Side-chain swaps in a minibinder against a Pseudomonas TIR domain-containing protein

The target was a TIR domain-containing protein from Pseudomonas.

Target sequence: MAFFTKEQARAAAKRTKVTLGSVTGTQSYSSEQYDPTQRFDIFLSHSIADKDLVLGVKELLEEKHYTVYVDWVNDEELDRTQVNKETADLLRNRMQHCSSLVYIATDNAENSKWMPWELGYFDGQKAGGVAIMPLVESERSGYNGQEYLGLYPLVIEDDSQIYVEGVSEGRIGLYAFVNDTSR

Starting minibinder sequence: MSEEERREMQRQAIINFLKDLVIMAKFAESLKERAKKASGGESMRDVTRDLIALINNLLTRSKEFIEEIEALE

All structures and changes in binding described here were predicted by computation, and none was confirmed by measurement.

The first variant changed binder alanine 53 to glycine. In the starting design, which served as the parent, this helix 2 residue rested against target Tyr175 and Ala176. The swap was predicted to weaken affinity greatly, and no reliable bound structure emerged. Glycine lacks alanine's methyl group and makes a helix more flexible, costs that this particular parent may have had too little other support to absorb.

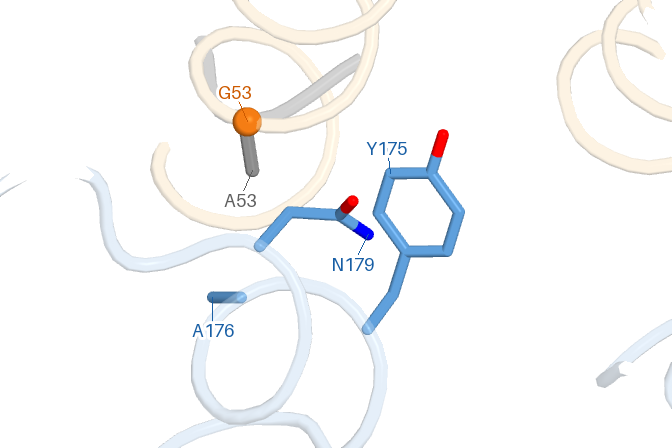
Binder alanine 53 to glycine, laid onto the parent's pose, with the old residue in gray, the new in orange, and target Tyr175, Ala176 and Asn179 in blue. These views use one predicted model apiece and draw its polar contacts as dashes; some don't hold up in repeat predictions, and the text doesn't count them.

The next swap was binder arginine 49 to isoleucine, at a helix 2 position that lay against target Ile172. It seemed to hurt predicted binding badly and was dropped. The variant could not be placed on the target with confidence. A short, branched side chain may have been unable to reach the surface that arginine's long stem covered.

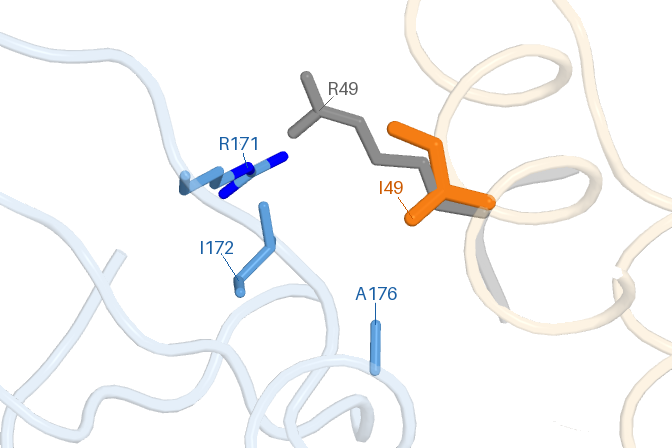
Binder arginine 49 to isoleucine, with target Arg171, Ile172 and Ala176.

Binder arginine 45 to aspartate altered a helix 2 residue that had no lasting contact with the target. Under this swap the modelled interface became far weaker, with no dependable pose, and the parent was kept. Direct contacts did not explain the loss, although reversing a charge beside the binder's Glu42 and Asp46 may have strained the helix.

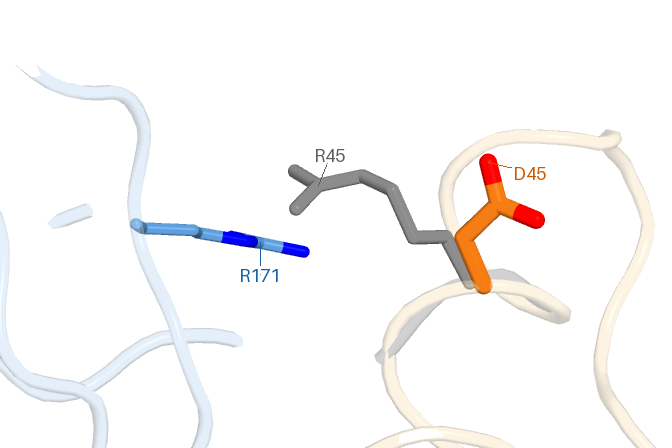
Binder arginine 45 to aspartate, laid onto the parent's pose near target Arg171.

Another variant combined binder arginine 34 to valine, arginine 49 to proline and leucine 54 to lysine. The old residues touched target Gln161, Ile172 and Tyr175, respectively. Predicted binding went down sharply, leaving no credible complex, and the swaps were discarded. Proline tends to break a helix, and lysine brought a charge to a hydrophobic contact, but no single swap could be blamed.

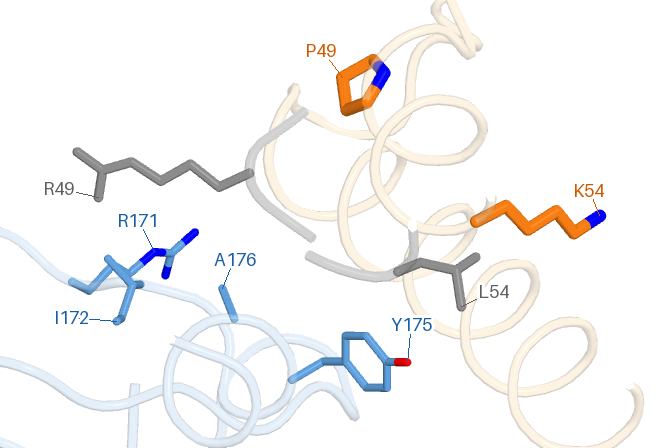
Binder arginine 49 to proline and leucine 54 to lysine, laid onto the parent's pose with target Arg171, Ile172, Tyr175 and Ala176.

Binder methionine 24 to tryptophan was examined next, at a helix 1 position that only grazed target Tyr175. Computed binding was greatly diminished, and the parent stood. No trustworthy pose was available to show why, but the rigid indole ring may have been too bulky for a space that suited flexible methionine.

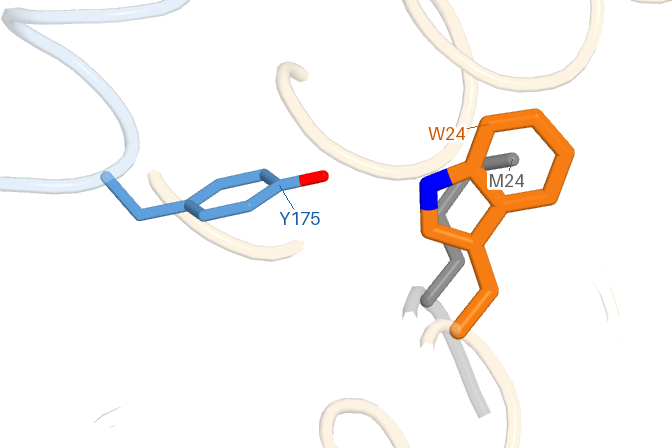
Binder methionine 24 to tryptophan, laid onto the parent's pose beside target Tyr175.

Binder arginine 49 to asparagine was then paired with alanine 53 to glycine, changing the residues that met target Ile172, Tyr175 and Ala176. With this pair, engagement was expected to be severely impaired, and neither swap was kept. The binding pose was again uncertain. Since Gly53 alone had been damaging in this parent, the result said little about asparagine.

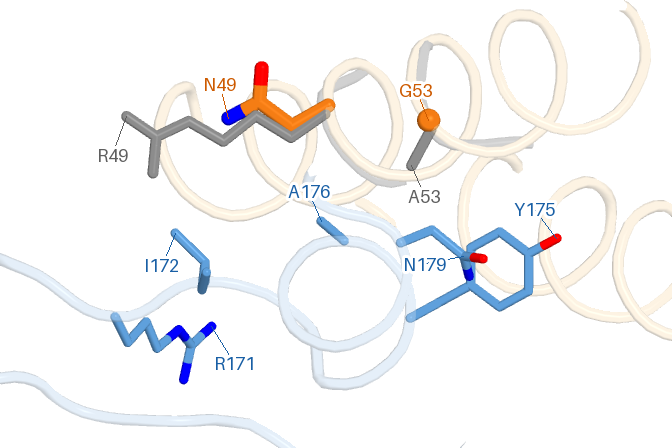
Binder arginine 49 to asparagine and alanine 53 to glycine, laid onto the parent's pose with target Arg171, Ile172, Tyr175, Ala176 and Asn179.

Farther along helix 2, binder glutamate 64 to phenylalanine replaced a residue that brushed target Arg39. The swap improved predicted affinity, and this variant became the parent. Phe64 packed against Arg39, plausibly because an aromatic face suits both the stem and the flat, charged tip of arginine. Elsewhere, binder Asn16 gained a hydrogen bond to target Asp35, binder Arg61 gained one to the backbone of target Arg39, and binder Asn56 met target Thr181. Binder Asp46 lost its packing against target Tyr163 and its salt bridge to target Arg171, while binder Asp50 lost its hydrogen bond to the backbone of target Ala176. The grip appeared to shift toward the target loop bearing Arg39.

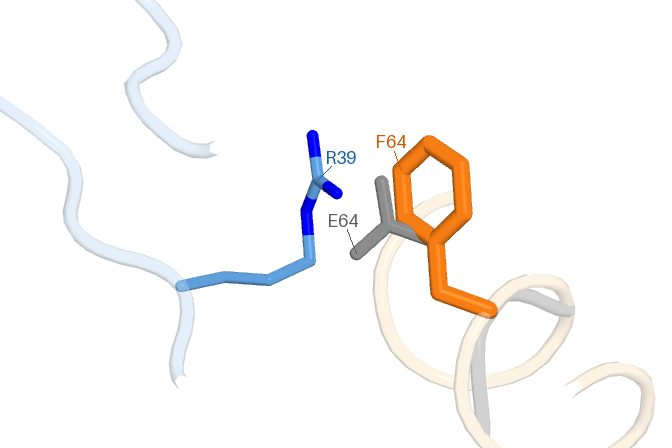
Binder glutamate 64 to phenylalanine beside target Arg39, with the old binder laid onto the new pose.

This parent received isoleucine 23 to methionine, phenylalanine 27 to aspartate and alanine 53 to valine. Binder Ile23 had touched target His65 and Thr67, Phe27 had touched target His65 and Tyr175, and Ala53 had touched target Tyr175 and Ala176. The combination appeared to hurt predicted binding severely and was set aside. No convincing complex formed. Trading an aromatic ring for a small acid probably removed useful packing, and valine may have crowded position 53, though these effects were not separated.

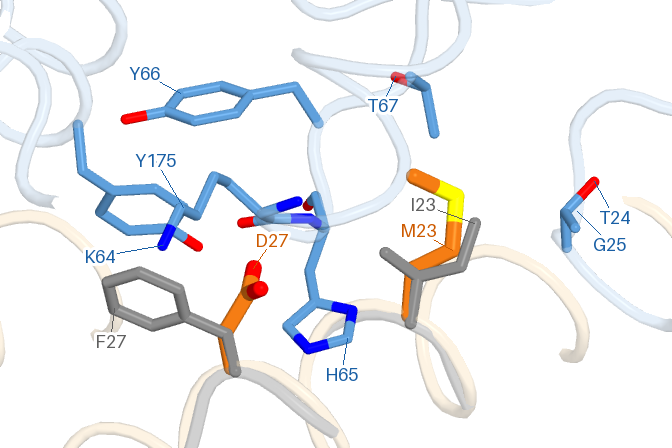
Binder isoleucine 23 to methionine and phenylalanine 27 to aspartate, laid onto the parent's pose near target His65, Thr67 and Tyr175.

The next variant carried binder isoleucine 15 to valine, asparagine 16 to serine and phenylalanine 64 to glutamate. Ile15 had no regular partner, Asn16 hydrogen-bonded to target Asp35, and Phe64 lay against target Arg39. Under these swaps the computed interface became much weaker, so the parent was retained. Neither Val15 nor Ser16 held a target contact, while Glu64 formed a salt bridge with Arg39. Binder Asp46 and Asp50 recovered their starting contacts, but binder Arg49, Asn56 and Arg61 lost interactions. The new salt bridge apparently could not make up for the combined losses.

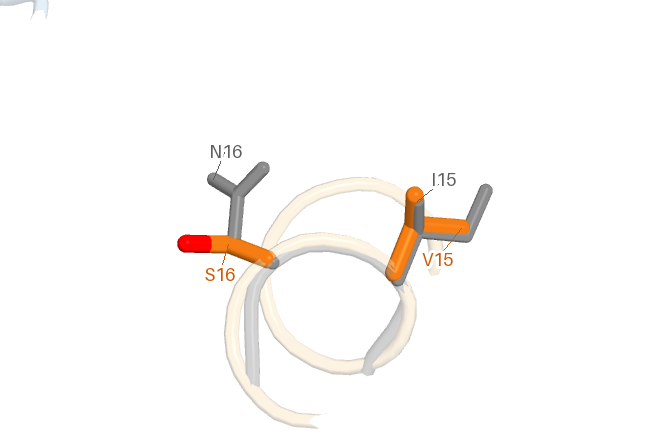
Binder asparagine 16 to serine and isoleucine 15 to valine, with the old binder laid onto the new pose and no target residue near enough to draw.

Binder asparagine 57 to serine was tried with phenylalanine 64 to aspartate. Asn57 had hydrogen-bonded to target Tyr175 and leaned on target Asn179, and Phe64 had covered target Arg39. Predicted binding fell steeply, and the pair was rejected. The variant had no well-defined pose, perhaps because both replacements were too short to maintain the old contacts.

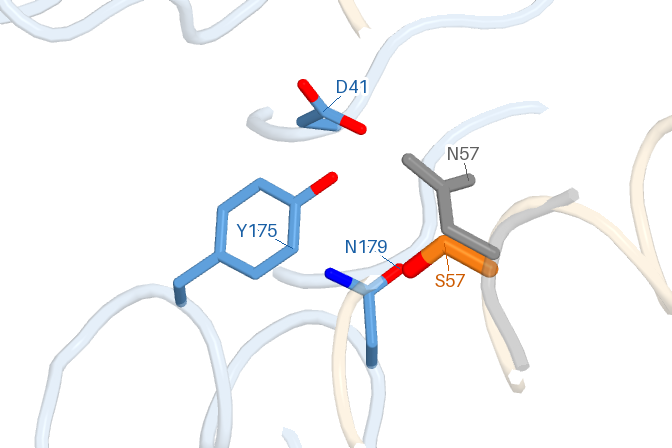
Binder asparagine 57 to serine, laid onto the parent's pose with target Asp41, Tyr175 and Asn179.

Binder glutamate 8 to phenylalanine, leucine 54 to lysine and asparagine 57 to serine were examined together. Glu8 made no persistent contact, whereas Leu54 and Asn57 both engaged target Tyr175. Modelled binding was much diminished, with no secure placement, and the parent remained. Disturbed contacts around Tyr175 were a plausible cause, but neither Lys54 nor Ser57 was tested alone.

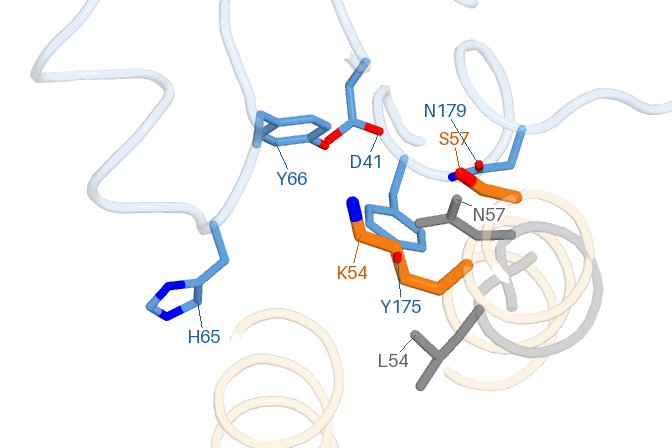
Binder asparagine 57 to serine and leucine 54 to lysine, laid onto the parent's pose near target Asp41, His65, Tyr175 and Asn179.

Binder asparagine 57 to lysine was combined with glutamate 68 to aspartate. Asn57 contacted target Tyr175 and Asn179, and Glu68 lightly touched target Thr37. When the binder took on these swaps, its predicted engagement was enhanced, and the variant became the parent. Lys57 gave up the hydrogen bond to Tyr175, stayed against Asn179 and formed a salt bridge with target Asp41. Binder Arg34 gained a hydrogen bond to target Gln161, while binder Arg61 lost its bond to the backbone of target Arg39. Because Asp68 had no stable contact, lysine's reach and charge offered the likelier explanation, though the pairing left this unproven.

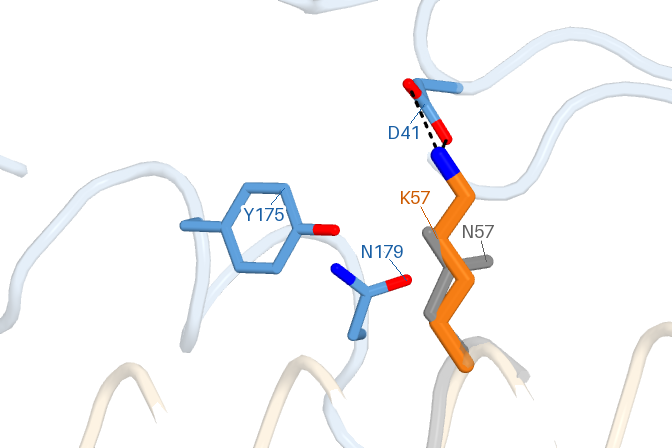
Binder asparagine 57 to lysine, with target Asp41, Tyr175 and Asn179.

Next came binder aspartate 46 to leucine and leucine 54 to tyrosine. In this parent Asp46 hydrogen-bonded to target Tyr163, and Leu54 sat against target Tyr175. The swaps left predicted affinity about as it was and were not carried forward. Leu46 nestled against target Tyr163, Arg171 and Ile172, and Tyr54 kept the contact with Tyr175. Binder Arg45 and Arg49 gained salt bridges to target Glu169, and Arg45 also bonded to the backbone of target Arg171. However, binder Phe27 left target His65, and binder Arg34 lost its hydrogen bond to target Gln161, so gains and losses may have cancelled.

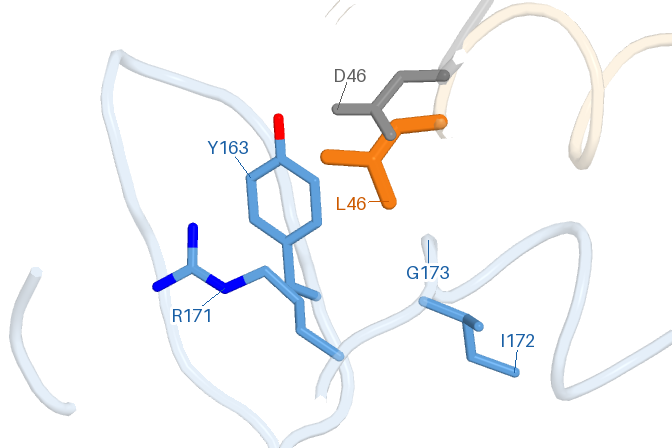
Binder aspartate 46 to leucine, with target Tyr163, Arg171, Ile172 and Gly173.

A further variant joined binder glutamine 12 to lysine, alanine 13 to leucine and alanine 53 to glycine. Gln12 skimmed target Asp35, Ala13 had no consistent partner, and Ala53 rested on target Tyr175 and Ala176. The set seemed to help predicted binding and gave the new parent. On helix 1, Leu13 packed against target Thr37, while Lys12 made only glancing contact with target Tyr34, Asp35 and Thr37. Gly53 scarcely touched the target, but nearby binder Asp46 regained its salt bridge to target Arg171, and binder Asp50 and Asn56 hydrogen-bonded to the backbones of target Ala176 and Asn179, respectively. The same glycine had been costly in the starting design. Added support from positions 13, 57 and 64 may have made it tolerable, or even let the helix settle closer, but its own contribution was not isolated.

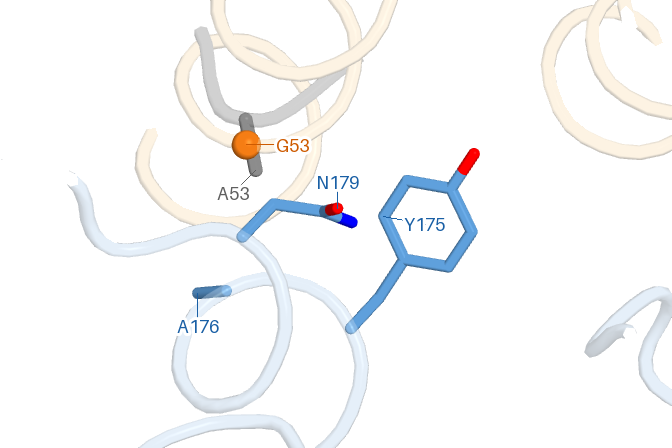
Binder alanine 53 to glycine, with target Tyr175, Ala176 and Asn179.

Binder glutamate 42 to aspartate was paired with phenylalanine 64 to tryptophan. Glu42 just reached target Arg171, and Phe64 lay on target Arg39. Predicted binding stayed roughly level, and the parent was kept. Trp64 also packed against Arg39, suggesting that either aromatic ring could serve. Asp42 held no contact, binder Asp68 gained a salt bridge to target Arg39, and binder Asp46 lost its bridge to target Arg171.

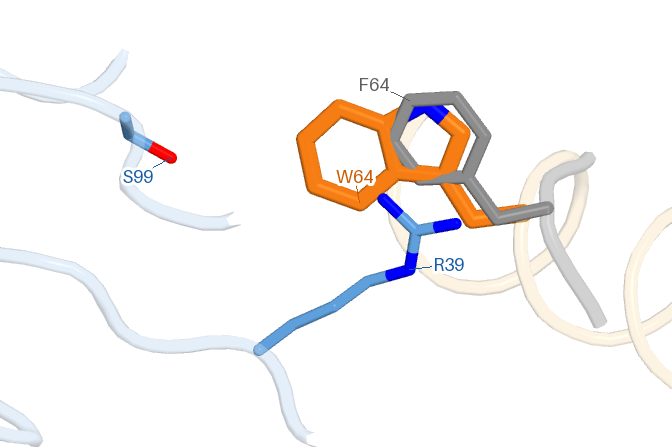
Binder phenylalanine 64 to tryptophan, with target Arg39 and Ser99.

The best design overall differed from the start by Lys12, Leu13, Gly53, Lys57, Phe64 and Asp68. It was predicted to bind far better than the starting design, and its interface was modelled with confidence.

Final sequence: MSEEERREMQRKLIINFLKDLVIMAKFAESLKERAKKASGGESMRDVTRDLIGLINKLLTRSKFFIEDIEALE

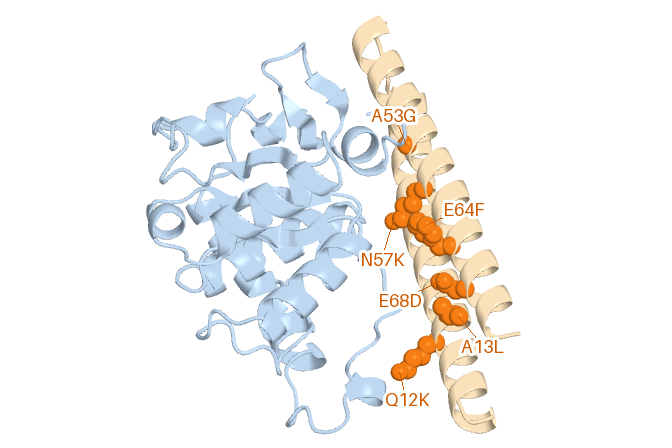
The whole final complex, with the target pale blue, the binder pale orange and the side chains that differ from the start as orange spheres.

The predictions favored a binder that held the target's Tyr175 helix while also reaching the loop from Asp35 to Asp41. At that loop, the clearest preference was for an aromatic ring at binder position 64 against target Arg39. The best design also placed a long, positive side chain at 57 against target Asp41, joined by binder Arg61, with a hydrophobic residue at 13 on target Thr37 and a hydrogen-bonding amide at 16 beside target Asp35 and Thr37. These latter positions were changed only in combinations or, for Arg61, not at all.

Around target His65 and Tyr175, the favored designs kept hydrophobic or aromatic side chains at binder positions 23, 27 and 54 and a very small residue at 53, with glycine accepted only in a better-supported interface. They retained binder Arg49 against target Ile172 and binder Asp50 near the backbone of target Ala176, whereas position 46 accommodated aspartate or, alongside Tyr54, leucine. The predictions disfavored tryptophan at 24, aspartate at 45 and isoleucine at 49. With less certainty, since the swaps came in groups, they also argued against proline within helix 2, charges at 27 or 54, valine at 53 and serine at 57.